# Side-chain changes in a nanobody designed against UPF0235 protein GXY02_03690

Target, from an Actinomycetota bacterium (possibly one domain of the protein): MTQTRDGGLSLAVWVTPGAQRSALAGVVDGRLRVRLAAPPVEGRANAELVRFVAQELRVTPRAVSLSAGGRSRRKLLHVAGVTLDDARRRLGL

Starting nanobody: QVQLQESGGGLEQPGGSLRLSCATSGVIFSIKLMGWYRQAPGKQRELVATFRNTGVTNYADFVEGRFTISRDNAKNTVYLQMNGLRPEDTAVYYCHADILPAGSPRYSDYWGQGTQVTVSS

The two are predicted to dock like this:
């Protein structure tokens, strides 16, 4: 997880759709693992990922956007309005 | 013990206004974030607005400029001014804060018990 030039954050995640509950699933090789309560359908899984990360970071979903990996389990998110230290604390990084 | 208590809820007509308050009690070293969430029956709790110690605020899209979050640092109190109320705003409103209590090694999340807001249809 790194700070971007605009003062936001870049967050690399690995997602596993089809869970009963969305949850943080630890960190492997510096990449956050996330289980998603959404079917493995791109629009549904991506929407749930945005919603869940926003909830964990105490920002609105508008503050979270998908920068890369729309069809991939490896995704890159941009997050606005949260400090690096607070994001690390809340995400376990 | 740190506790949060909401007040200011009630019954209102569409287009009306309410001001919610959330008071903190206990010996507090620092507060990083205060905010408001709401939960309607059968729905998940959702973020309404946040106010961070950095001065950054966030509002949910459904707020549409109708609500304003503010904070009185001297009183460790957060407010939600709710204007242009709609029936779909009917929910229990919860105060949230990310607090480092005096003598604690870490920040933790704290929640109030909630205050009911009802907007007639």
């Amino acid at each position: 997880m790194t700070q971007t030039r605009d003062g936001g954050l870049s967050l690399a995640v690995w997602v596993t759709p089809g869970a009963q509950r969305s949850a943080l699933a630890g960190v492997v090789d510096g990449r956050l693992r996330v289980r998603l309560a959404a079917p493995p359908v791109e629009g549904r899984a991506n929407a749930e990922l945005v919603r869940f990360v926003a909830q964990e970071l105490r920002v609105t979903p508008r503050a979270v956007s998908l920068s890369a990996g729309g069809r991939s389990r490896r995704k890159l998110l941009h997050v606005a309005g949260v400090t690096l230290d607070d994001a690390r604390r809340r995400l376990g990084l | 013990q740190v506790q949060l208590q909401e007040s200011g809820g009630g019954l209102e007509q569409p287009g009306g206004s309410l001001r919610l308050s959330c008071a903190t009690s206990g010996v507090i070293f620092s507060i990083k974030l205060m905010g408001w969430y709401r939960q309607a029956p059968g729905k998940q709790r959702e973020l309404v607005a946040t106010f961070r110690n950095t001065g950054v605020t966030n509002y949910a899209d459904f707020v549409e400029g109708r609500f304003t979050i503010s904070r009185d640092n001297a009183k460790n109190t957060v407010y939600l001014q709710m204007n242009g109320l709609r029936p779909e705003d009917t929910a229990v409103y919860y105060c949230h804060a990310d607090i480092l209590p005096a003598g604690s090694p870490r920040y933790s999340d704290y929640w109030g018990q909630g205050t009911q807001v009802t907007v007639s249809s």

All structures and binding effects described here were computed, not measured. Numbering is sequential along each chain, and residues belong to the nanobody unless identified as the target's.

The site combined loop backbone with charged side chains. In the starting model, Asp98 in CDR3 formed salt bridges with target Arg89 and Arg90, and Asp109 with target Arg58 and Arg90. Leu33 and His96 also lay against target Arg58. In CDR2, Arg52 hydrogen-bonded to the target backbone at Leu57, Arg58 and Gly81. Framework Leu47 covered target Val59 and Thr60, while Asp61 paired with target Arg62 and Lys32 with target Asp86.

## Trial 1: N58Q + R106P

With N58Q + R106P, predicted binding went up sharply. In CDR2, Gln58 kept the packing of Asn58 against target Val59 and added hydrogen bonds to the target backbone at Thr60 and Ala80, plausibly through its longer reach. CDR3 position 106 made no lasting contact as either residue, and Lys32 no longer sat near the like charge of target Arg89. The two changes were not tested separately, and both entered the current lead.

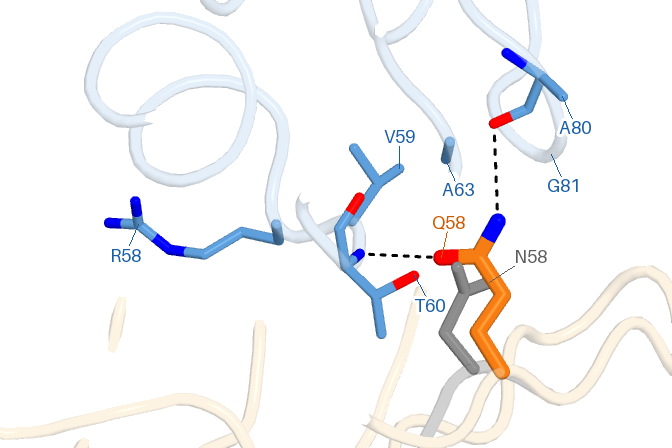
N58Q near target Val59, Thr60 and Ala80, with the old side chain gray, the new one orange and target residues blue. Here and below, any dashes link polar atoms that lie close in one sampled model; only those that persist from model to model count as bonds in the text.

## Trial 2: K32R + T54S + V56T + Q58N

Predicted affinity after these changes was greatly reduced. The nanobody adopted another pose, with Asn58 bonding to the backbone of target Gly92 in place of Thr60 and Ala80. Whereas Lys32 had paired with target Asp86, Arg32 paired with target Glu56, near the positive target Arg58. Positions 54 and 56 had marginal contact at most, before and after.

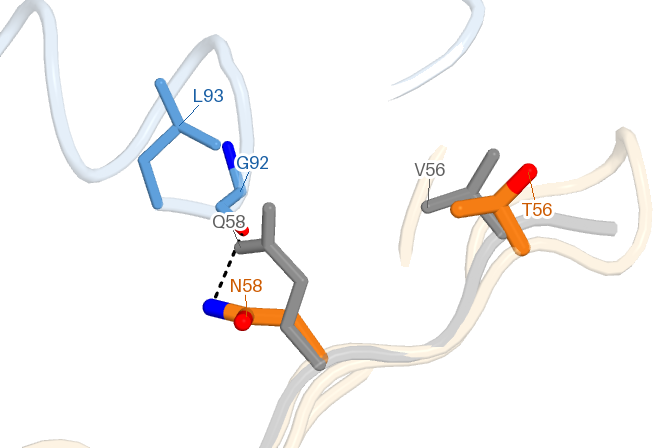
Q58N and V56T with target Gly92 and Leu93, the old binder superposed on the new pose.

## Trial 3: K32Y + Y59Q

Per the model, K32Y + Y59Q lowered affinity substantially. Tyr32 in CDR1 rested against target Arg89, giving up the lysine's packing and salt bridge with target Asp86, which now paired with Arg52. Position 59 only grazed target Thr60 in either form. Losing the lysine may have mattered, but its effect was not isolated.

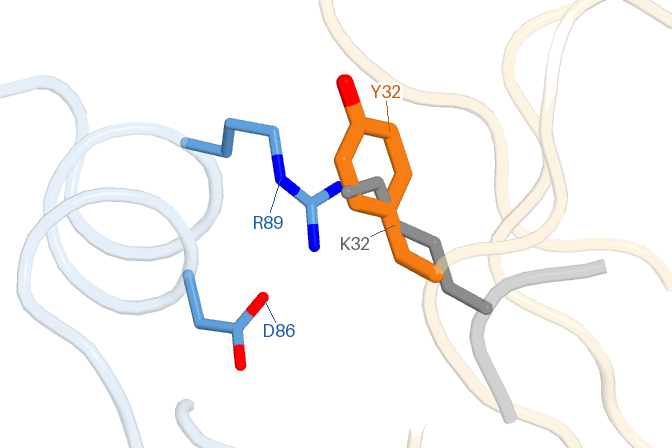
K32Y with target Asp86 and Arg89.

## Trial 4: K32M + V56R

Against the current lead, K32M + V56R was predicted to give a much poorer binder. Methionine removed the charge that had paired with target Asp86, and arginine added bulk and charge where Val56 had brushed target Gly81. No reliable pose emerged to distinguish these effects.

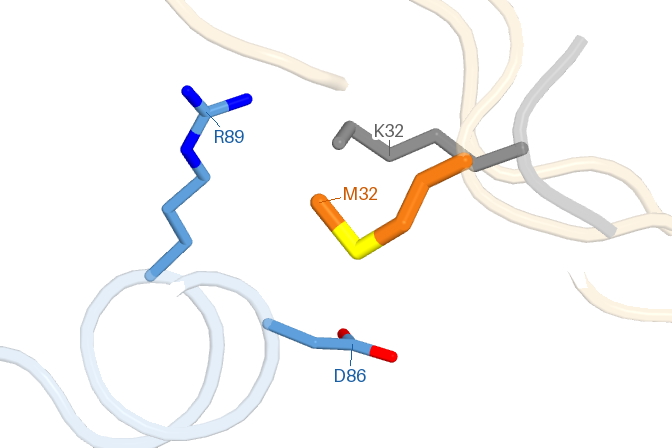
K32M with target Asp86 and Arg89.

## Trial 5: K32L

With K32L, computed binding went down. Leucine still lay against target Asp86 but could not form the salt bridge, suggesting that nonpolar contact alone did not replace the lysine.

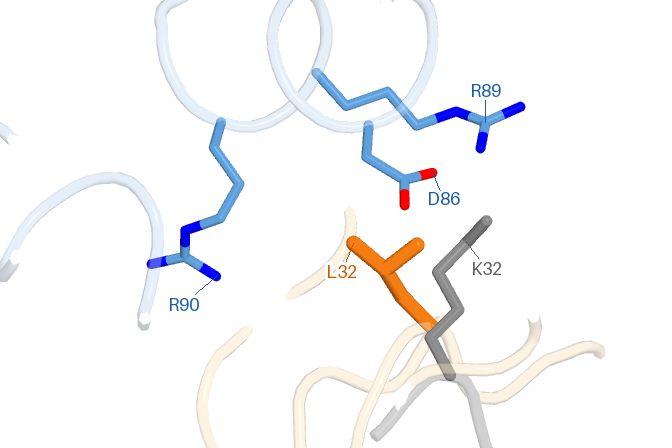
K32L with target Asp86, Arg89 and Arg90.

## Trial 6: F29S + I31F + N53D + Q58N

Modelled affinity after these changes was much reduced. Positions 29 and 31 in CDR1 and 53 in CDR2 had no persistent contacts before or after. The pose again changed, and the bonds from Gln58 to target Thr60 and Ala80 gave way to bonding between Asn58 and the backbone of target Gly92.

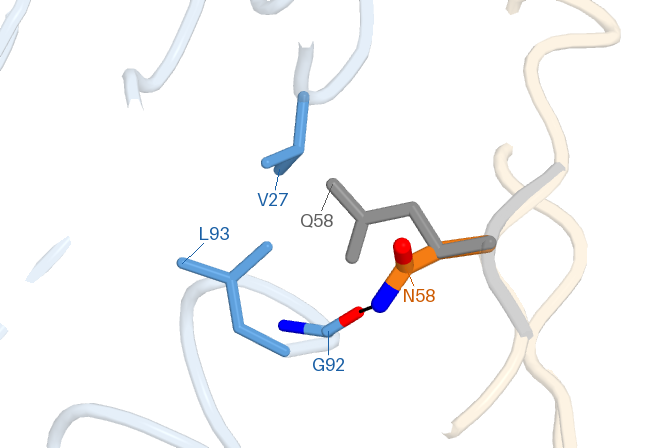
Q58N with target Val27, Gly92 and Leu93, the old binder superposed on the new pose.

## Trial 7: S30D + Q58N + I99L + L100G

According to the model, this combination lowered affinity sharply. Positions 30 and 99 stayed out of regular contact, and Gly100 just reached target Arg58. Asn58 once more bonded to target Gly92 in an altered pose. This recurrence suggested that Gln58 helped to hold the orientation, although other changes always accompanied the reversion, and the starting design had occupied the original site with Asn58.

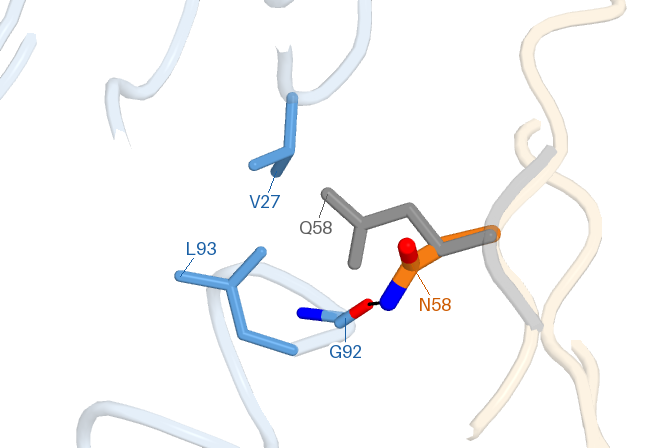
Q58N near target Val27, Gly92 and Leu93, with the old binder overlaid on the new pose.

## Trial 8: D98E + D109A

Relative to the current lead, D98E + D109A was predicted to leave a far weaker binder. The two aspartates had engaged target Arg58, Arg89 and Arg90, and the variant could not be placed reliably. Lengthening one acidic side chain while removing the other probably disrupted that charge network.

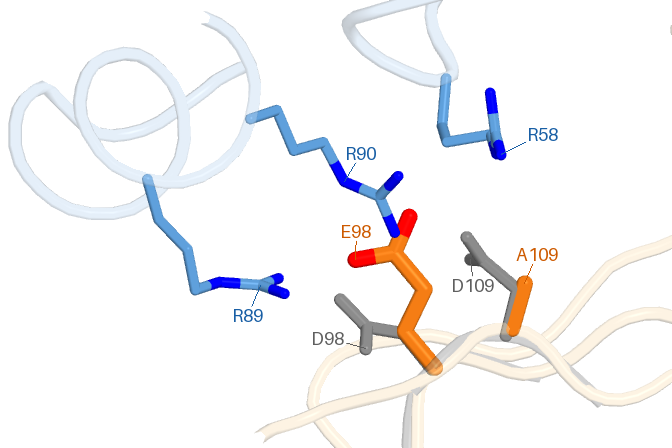
D98E + D109A superposed on the earlier pose, with target Arg58, Arg89 and Arg90.

## Trial 9: K32R + T54S

With K32R + T54S, predicted binding fell steeply. Arg32 kept the salt bridge with target Asp86 but lay close to target Arg89, and Ser54 lost the threonine's faint contact with target Thr83. Target Asp86 also gained a salt bridge with Arg52 and came near Asp98. The new like-charge approaches may have outweighed the added pairing.

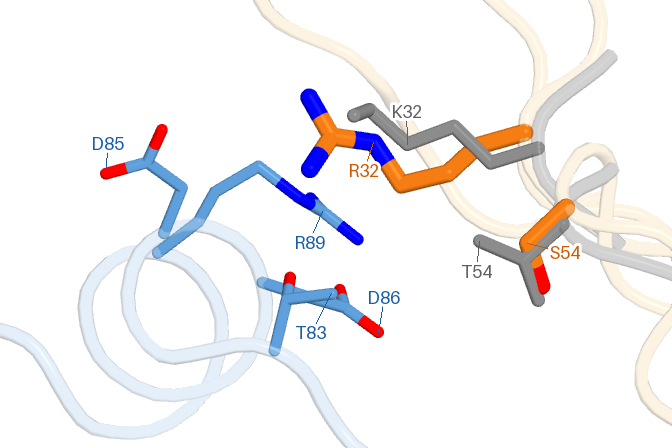
K32R + T54S with target Thr83, Asp86 and Arg89.

## Trial 10: L100P

Predicted affinity after L100P was improved. Leu100 in CDR3 had made no stable contact, whereas proline packed against target Arg89 and may also have stiffened the loop. The salt bridge between Lys32 and target Asp86 disappeared, so it was evidently dispensable in this setting. Pro100 joined the current lead.

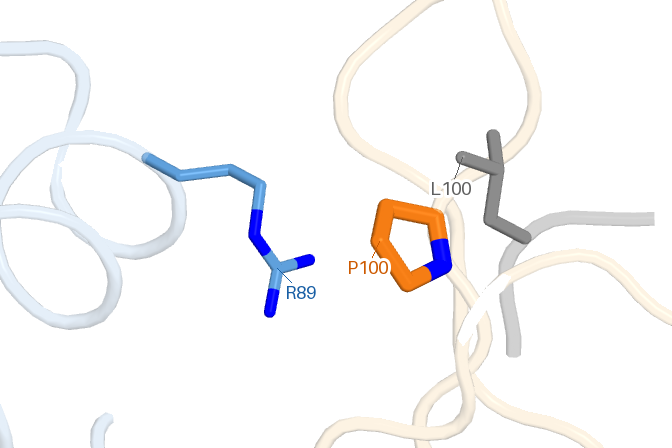
L100P with target Arg89, the old binder superposed on the new pose.

## Trial 11: F29S + L33I + M34Q + Y107K

Per the model, these changes boosted affinity. Ile33 in CDR1 lay against target Arg58 as leucine had, and the other three positions made no sustained contact in either form. The contacts did not explain the gain. All four changes were carried into the current lead.

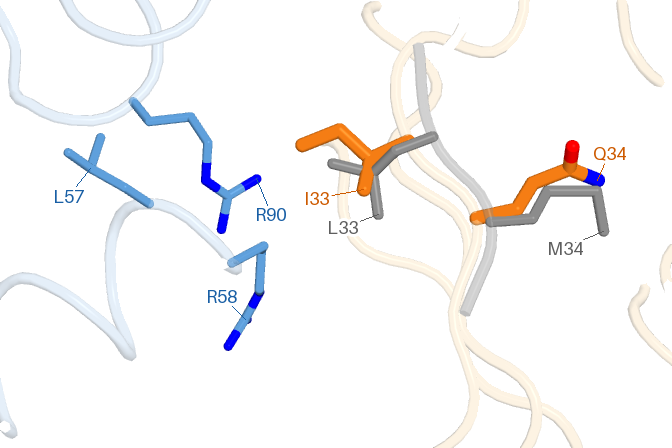
L33I and M34Q with target Leu57, Arg58 and Arg90.

## Trial 12: D109V

Against the current lead, D109V was predicted to give a much poorer binder. Valine could not replace the salt bridges to target Arg58 and Arg90, and no dependable pose was found. As a single change, it gave the clearest evidence that the aspartate acted as an anchor.

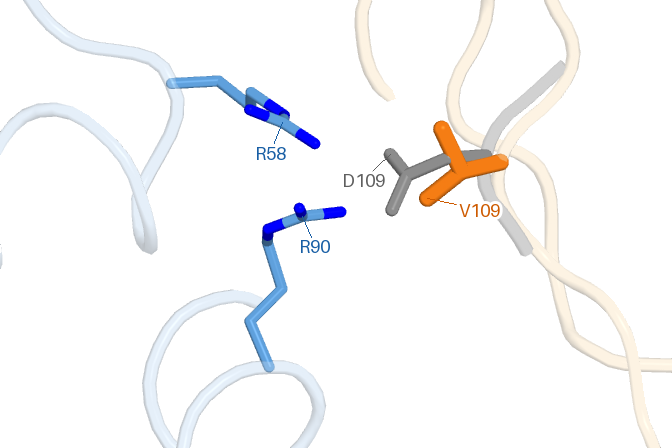
D109V superposed on the earlier pose, with target Arg58 and Arg90.

## Trial 13: I33R + D98L + P100W + D109N

With these changes, computed binding dropped greatly. Both CDR3 charges facing the target arginines were removed, a positive charge replaced Ile33 beside target Arg58, and a bulky ring replaced Pro100 beside target Arg89. The pose was uncertain, and lost charge complementarity was a likely cause.

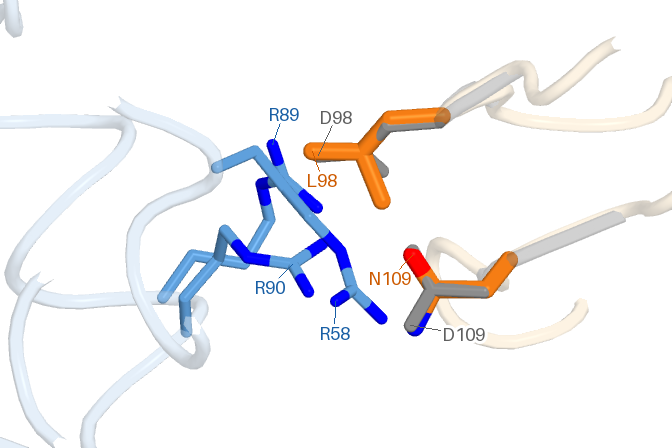
D109N and D98L superposed on the earlier pose, with target Arg58, Arg89 and Arg90.

## Trial 14: T50D

Modelled affinity after T50D was strongly reduced. Like threonine, Asp50 in CDR2 only skimmed target Arg58, forming no salt bridge. Ile33 lost its packing against that arginine, Arg52 its bond to target Leu57, and Gln58 its bond to target Ala80. Contacts gained between Lys32 and target Asp86, Gln44 and target Arg51, and Gln58 and target Thr60 did not compensate. An unpaired charge may have unsettled the neighboring interface.

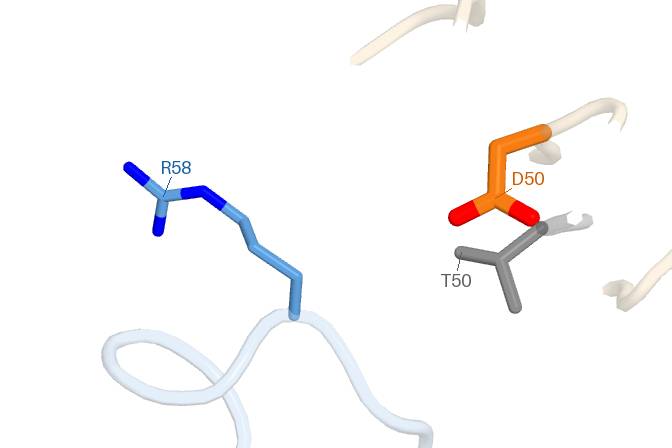
T50D with target Arg58.

## Trial 15: R52N + D98E + P100I + D109R

According to the model, this combination lowered affinity severely. Asparagine was probably too short to reproduce the backbone bonds of Arg52 or its packing against target Val82, while Arg109 put a positive charge where target Arg58 and Arg90 had met a negative one. Both partners of target Arg89 were also altered. Without a trustworthy pose, the contributions remained unresolved.

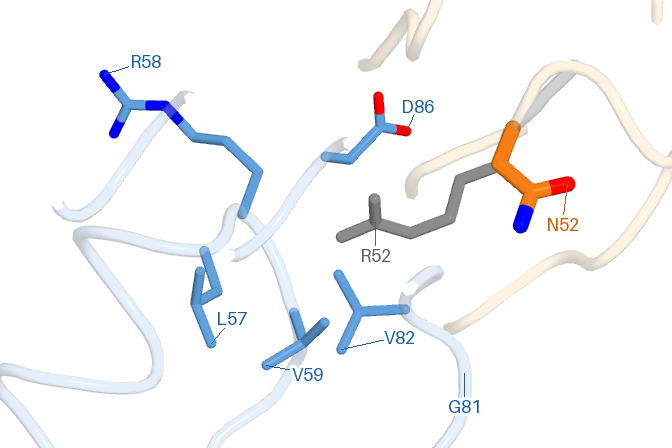
R52N superposed on the earlier pose, with target Leu57, Arg58, Gly81 and Val82.

## Trial 16: T50E + N53D + Y59L + D109L

Compared with the current lead, this variant was predicted to be a far poorer binder. Thr50, Asn53 and Tyr59 had only brushed target Arg58, Asp86 and Thr60, respectively, whereas Asp109 had formed salt bridges. The pose could not be established, consistent with the other replacements of Asp109, though the CDR2 changes may have contributed.

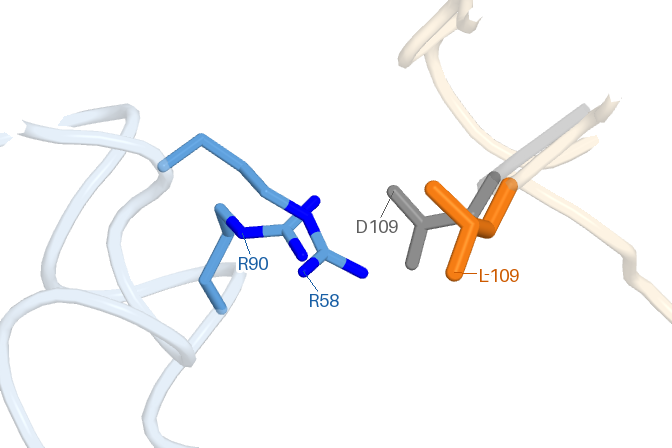
D109L superposed on the earlier pose, with target Arg58 and Arg90.

## Final design: F29S + L33I + M34Q + N58Q + L100P + R106P + Y107K

The best design came from trial 11 and retained the changes of trials 1 and 10. It was predicted to bind far better than the starting nanobody, with a confidently modelled interface.

Final sequence: QVQLQESGGGLEQPGGSLRLSCATSGVISSIKIQGWYRQAPGKQRELVATFRNTGVTQYADFVEGRFTISRDNAKNTVYLQMNGLRPEDTAVYYCHADIPPAGSPPKSDYWGQGTQVTVSS

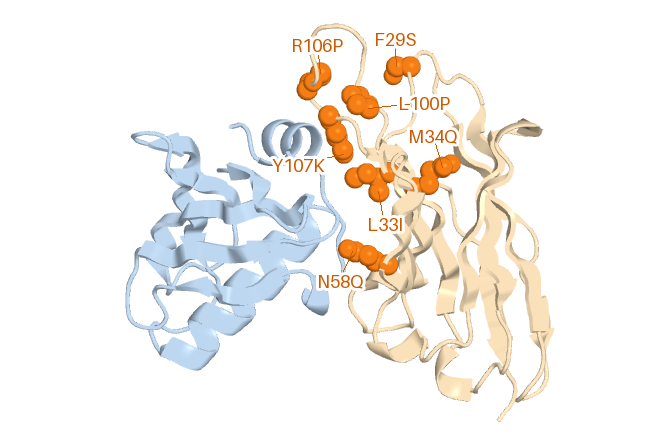
The final complex, with the target pale blue, the binder pale orange and side chains differing from the start as orange spheres.

## What the predictions favored

The predictions favored aspartates at 98 and 109 facing target Arg58, Arg89 and Arg90, with the most direct evidence for Asp109. Ile33, His96 and Pro100 supplied packing around this positive patch. Long hydrogen-bonding side chains, Arg52 and Gln58, reached the target backbone, while nonpolar Leu47 and acidic Asp61 provided framework contacts that were never varied. Lysine fared best at 32, although its salt bridge was absent from the final model.

The predictions disfavored neutral or positive residues at 109, acidic residues at 50, and combinations that shortened Gln58 to asparagine. Negative charge appeared useful where it could pair directly with a target arginine, and mere proximity to one was not enough.